# A minibinder against a GDSL-like protein from Leptospira

The target was a GDSL-like protein from Leptospira, or possibly one domain of it.

Target sequence: MKRSEFIVTLLSFLLFIDCYSEKHAQDLTALLPQGASIPVAIIGDSLCERSQAFDLSDGLGSHFQVLNVCVTGSTVPDWLQNVDRALTNSPKIVIIELGTNDVSSYPTSQFPANYDRLLSSISLKTDAIILVTVLPPPLDPGFRTAVLQINTYLKSLSTAHPIADMETPFLQTENTIPLYPQTDPIHPDPAGIAIMKAVYIKQIGKISGLSL

The binder had 70 residues and began as: FPFNLMVVPNEGPMSPEMEADVDKAASIFKKIQALDEPDKELEQELKDVIRYIYENYGAVVFPEPDDDDN

The site was mostly helical. On the target, it ran from D165 through P169, Q172 and T176 to the I177–P178 loop, and took in a nonpolar stretch of A191, A194, I195, A198 and V199, followed by K202. The binder approached it with two strands, its second helix and an acidic tail.

All structures and outcomes here are model predictions, and none was checked by experiment. Each round added mutations to the baseline, the best design up to that point.

## The binder's helices

Round 1 made A26M+Q33K in the first helix, where neither residue had lasting contact with the target. In the model, the pair seemed favorable to binding, and it became the baseline. The new side chains also stayed clear of the target, while the pose shifted and binder V8 loosened from target A194. The contacts did not explain the gain.

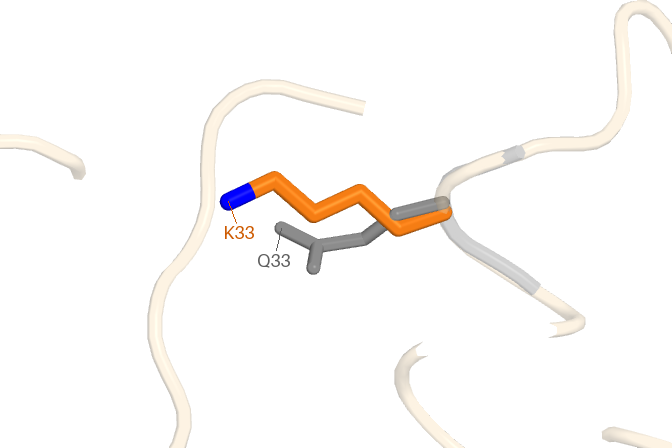
Q33K, with no target residue near enough to draw; close-ups show old side chains in gray, new ones in orange and target residues in blue. Dashes in these pictures mark polar contacts in a single prediction; only those that persist from model to model count as bonds in the text.

Round 2 tried K47M+R51I in the second helix. K47 lay against target T176, and R51 hydrogen-bonded to that residue's backbone. The variant's predicted binding was weaker than the baseline's. Both replacements rested on T176, but isoleucine has no side-chain donor, and nonpolar contact probably failed to repay the lost hydrogen bond.

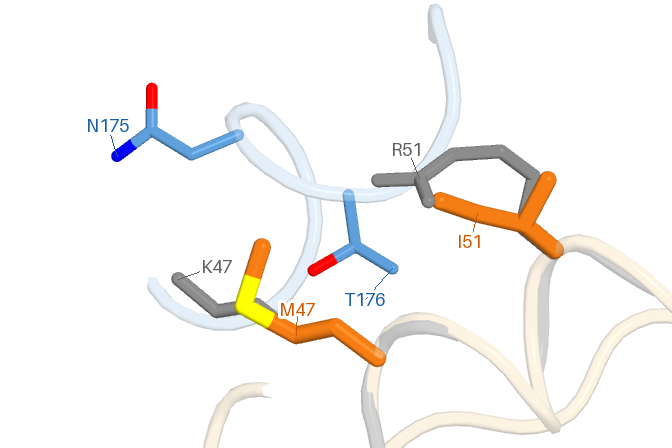
K47M+R51I near target N175 and T176, with the old binder superposed on the new pose.

## The strands and their surroundings

Round 3 combined V8M+F62E. In the first strand, V8 grazed target A194 and A198; in the second, F62 sat among target P169, T173, I195 and A198. The mutations weakened predicted binding greatly, leaving no reliable placement for the binder. Burying a carboxylate in that largely nonpolar patch was the likely problem, though V8M may have contributed.

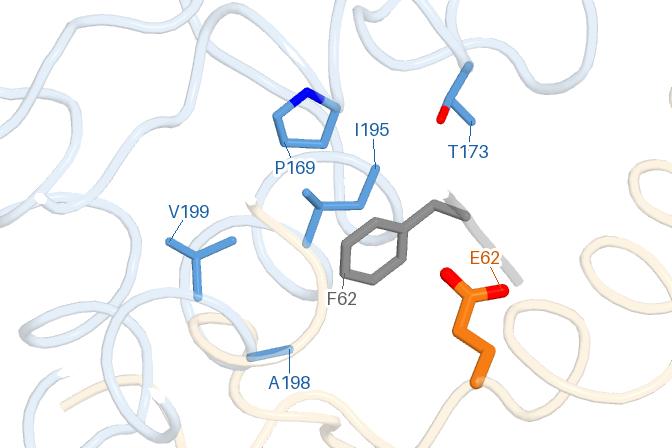
F62E overlaid on the earlier pose, among target P169, T173, I195, A198 and V199.

Round 4 made E19Q+K40P+P65K. Only P65, in the second strand, had a steady partner, target T168. The computed affinity exceeded the baseline's, and all three were carried forward. K65 kept the T168 contact, and binder D67 gained a hydrogen bond to target Q203. The lysine may have suited the nearby acidic D165 of the target, but no salt bridge was seen and no mutation was isolated.

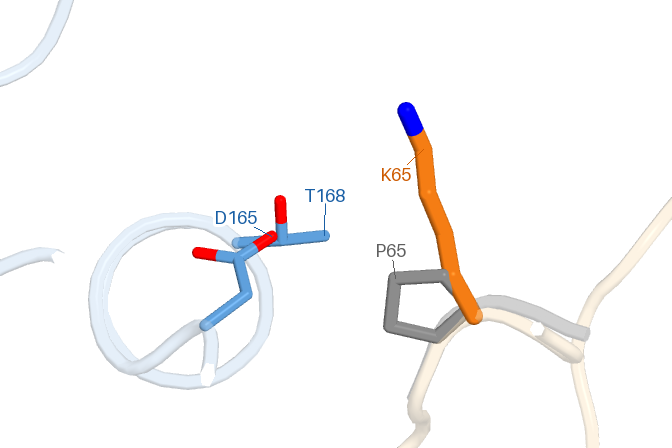
P65K beside target D165 and T168.

Round 5 tested E11K+F62Y. E11, in a loop, had no persistent contact, while F62 now reached target V199 as well as its earlier partners. Against the baseline, the variant lost on predicted affinity. The pose moved, Y62 missed V199, and the D67–Q203 bond disappeared. The added hydroxyl may have been awkward on so nonpolar a surface.

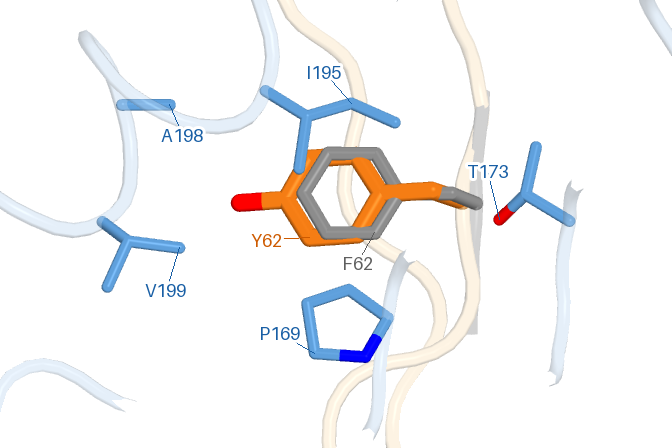
F62Y among target P169, T173, I195, A198 and V199, with the old binder superposed on the new pose.

## The second helix and the target's T176 region

Round 6 paired F3I+R51K. F3, in the first strand, covered target T168 and Q172, and R51 still held the T176 backbone. The pair appeared strongly unfavorable to modelled binding. I3 lost touch with the target, K51 only brushed T176 and I177, and the F62–T173 and D67–Q203 contacts went too. Lysine kept the charge without the hydrogen bond, suggesting that arginine's reach and geometry mattered, though losing the F3 ring could also have been costly.

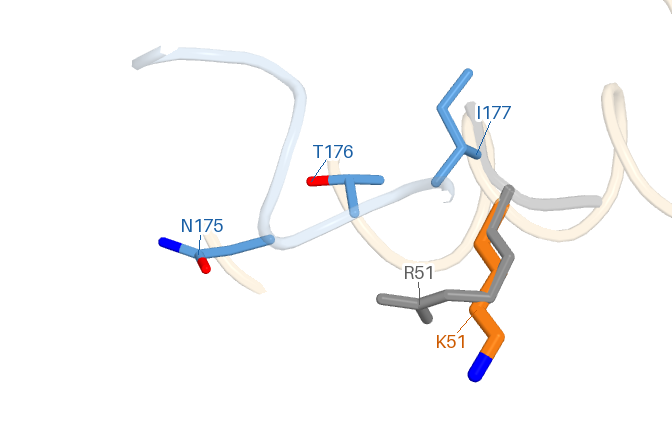
R51K near target N175, T176 and I177.

Round 7 made R51E+Y54F. A helical turn beyond R51 and its backbone bond, Y54 lay across target I177, P178 and A191. In this variant, binding was predicted to be much weaker than in the baseline. E51 scarcely reached T176, F54 lost P178, and the D67–Q203 bond was absent. Glutamate cannot donate to a backbone carbonyl, a plausible cause, but the missing tyrosine hydroxyl could have shared the blame.

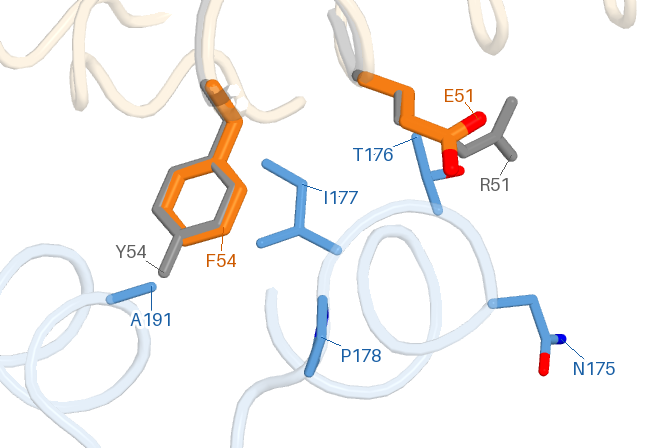
R51E+Y54F alongside target N175, T176, I177, P178 and A191.

Round 8 tried Y54W+D67L, enlarging the ring over target I177, P178 and A191 and removing a tail aspartate. D67 had formed salt bridges with target K202 and K206, plus hydrogen bonds to Q203 and, through backbone, to K206. The computed effect was to weaken binding. In a shifted pose, W54 lost P178, R51 met I177, and L67 traded the polar network for contact with target I163. Either the ring's fit or the lost charge could have accounted for this.

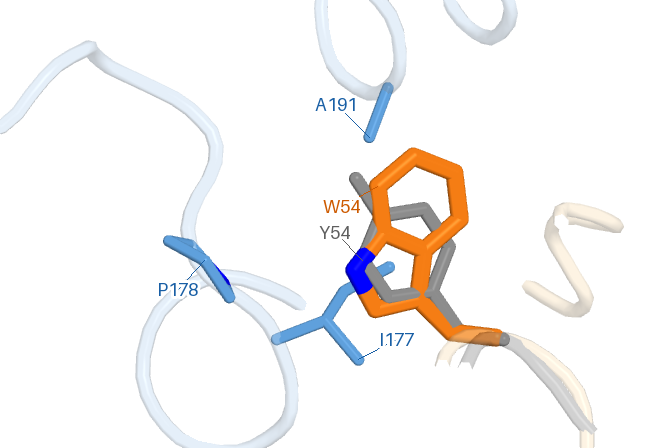
Y54W near target I177, P178 and A191, with the old binder superposed on the new pose.

## The nonpolar patch and its rim

Round 9 made F62Y+D66E. F62 spanned target P169, T173, I195, A198 and V199, whereas D66 had no regular partner. The predicted affinity trailed the baseline's. E66 stayed free, Y62 again missed V199, and the D67–Q203 bond again vanished. Seeing the same losses with a different companion mutation strengthened the case against the hydroxyl.

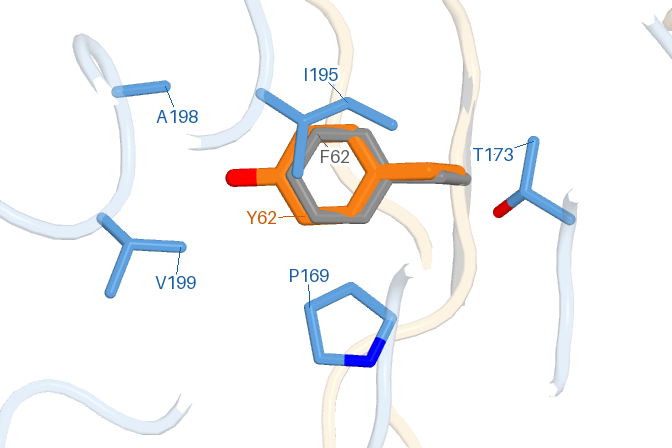
F62Y with target P169, T173, I195, A198 and V199, the old binder superposed on the new pose.

Round 10 combined R51A+F62L, replacing the donor to the target's T176 backbone and the ring on its nonpolar patch. The variant lost heavily to the baseline on computed affinity, and no dependable pose emerged. Leucine is hydrophobic but presumably covered less of the patch, and alanine could not hydrogen-bond through its side chain. Their costs could not be separated.

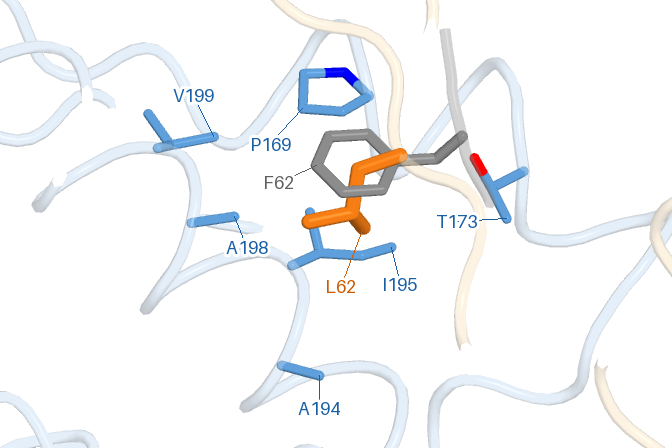
F62L overlaid on the earlier pose, near target P169, T173, A194, I195, A198 and V199.

Round 11 tested F62E+K65Q, changing that same ring and the lysine against target T168. The combination seemed very unfavorable to predicted binding. As in round 3, the binder could not be placed with confidence. Glutamate at 62 was common to both variants, which pointed to the patch rejecting a charge.

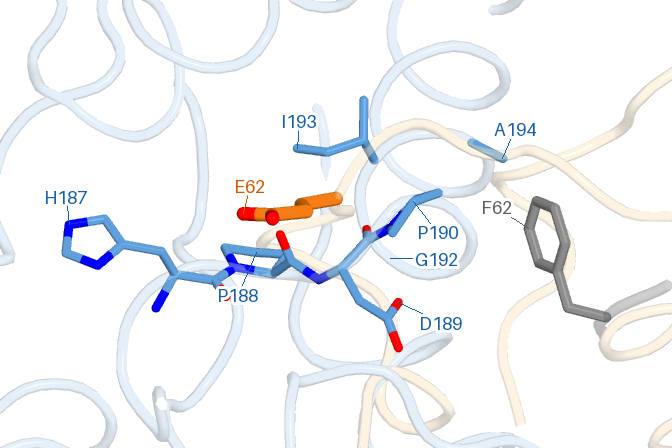
F62E overlaid on the earlier pose, with target H187, P188, D189, P190, G192, I193 and A194.

Round 12 made F3L+Y54I+K65E. F3 touched target T168 and Q172, Y54 the I177–P178 loop and A191, and K65 also met T168. Modelled binding was far weaker than in the baseline, with no trustworthy pose. Giving up both rings probably removed too much surface, and an acid near target D165 may have added repulsion.

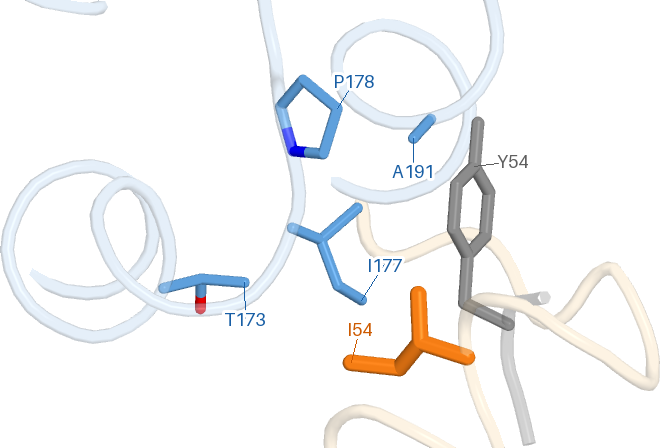
Y54I overlaid on the earlier pose, beside target T173, I177, P178 and A191.

## The tail and the edge near the target's Q172

Round 13 tried D68P+N70D in the tail. D68 grazed target K206, and N70 had no stable contact. The mutations left predicted binding about as it was, and were not kept. P68 made no lasting contact, D70 only skimmed target K202 and K206, and the D67–Q203 bond was lost, apparently at little cost. The tail's tip was probably too loosely engaged to matter.

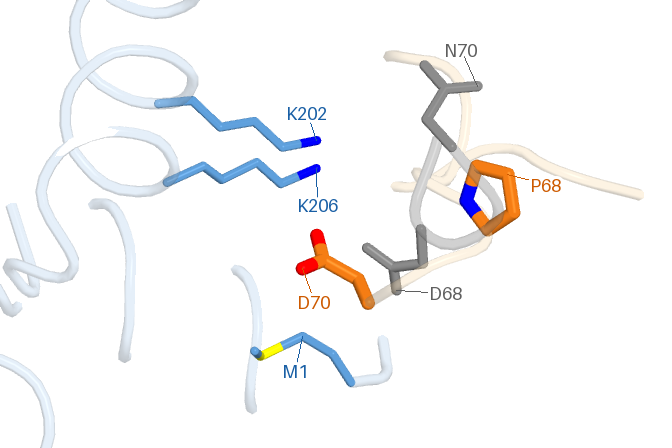
D68P+N70D near target M1, K202 and K206, with the old binder superposed on the new pose.

Round 14 made Q19E+P63L, restoring the original glutamate away from the interface and replacing a second-strand proline that leaned on target Q172. The expected affinity exceeded the baseline's, and both mutations were kept. L63 stayed on Q172 and R51 settled against T176 while keeping its hydrogen bond, although the F62–T173 and D67–Q203 contacts were lost. Leucine may have fitted Q172 better or relaxed the strand, but it was not tested alone.

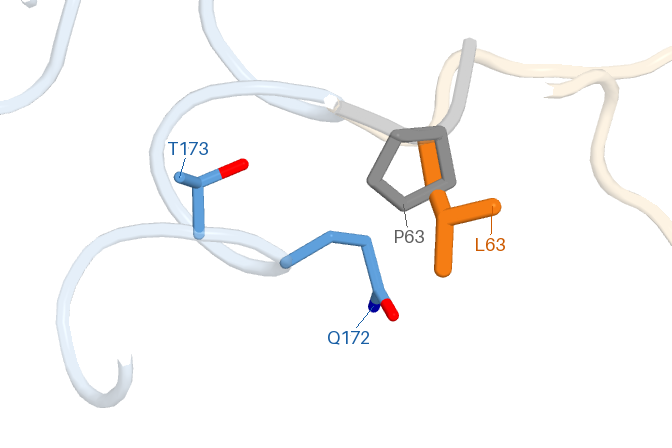
P63L beside target Q172 and T173.

Round 15 paired F3Y+L63P. Both old residues touched target Q172, and F3 also covered T168. Against the baseline, the variant lost on predicted affinity by a wide margin. Y3 gained a hydrogen bond to Q172, P63 retained its contact there, and F62 regained T173, but the pose shifted and both Y3 and K65 came away from T168. The new bond apparently did not offset uncovering T168 and restoring the proline.

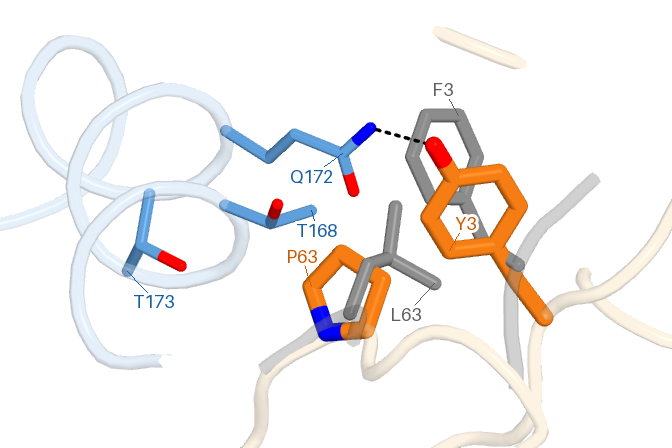
F3Y+L63P around target T168, Q172 and T173.

Round 16 combined R51S+V60F+L63Y. R51 held target T176, V60 in the second strand nestled against A191 and I195, and L63 met Q172. The set appeared strongly unfavorable to computed binding, and gave no convincing pose. Serine was probably too short for the backbone bond, and either new ring might have crowded the interface.

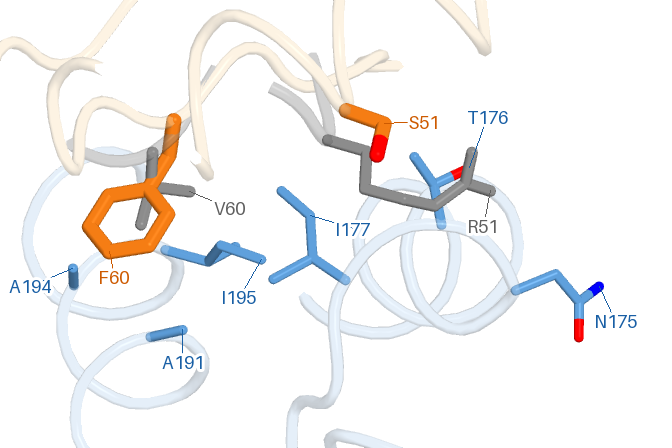
R51S+V60F near target N175, T176, I177, A191, A194 and I195.

## What the target wants

The best design came from round 14 and carried A26M+Q33K+K40P+P63L+P65K. It was predicted to bind far better than the starting design, with a confidently modelled interface.

Its sequence: FPFNLMVVPNEGPMSPEMEADVDKAMSIFKKIKALDEPDPELEQELKDVIRYIYENYGAVVFLEKDDDDN

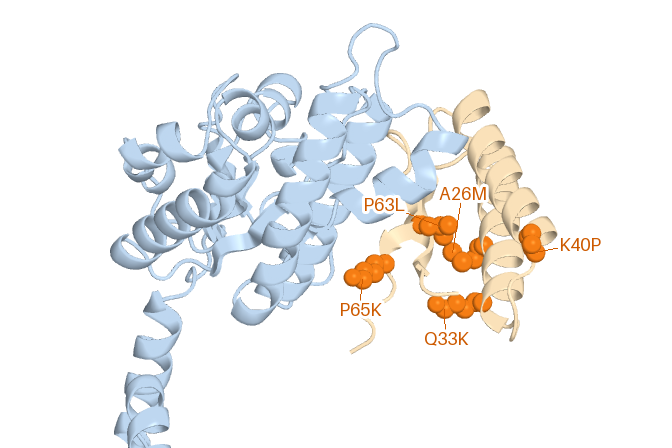
The final complex, with the target in pale blue, the binder in pale orange and side chains that differ from the start as orange spheres.

The predictions favored phenylalanine at binder position 62, over target P169, I195, A198 and V199, and arginine at 51, bonding to the target's T176 backbone. They also favored tyrosine at 54 across target I177, P178 and A191, and phenylalanine at 3 over T168 and Q172. Every variant that altered one of these fared worse, though always with other mutations present.

Around that core, the preferred design placed L63 on target Q172, K65 on T168 and a compact V60 on A191 and I195. Binder V8 and I50 added nonpolar contact with target A194 and T176–I177, respectively, while M6 and a salt bridge from E64 engaged target K202.

The predictions argued against charge or a hydroxyl at binder position 62, shorter side chains at 51, and aliphatic substitutes for the rings. They gave little reason to refine the tail's tip, or to accept a new hydrogen bond at the expense of existing packing.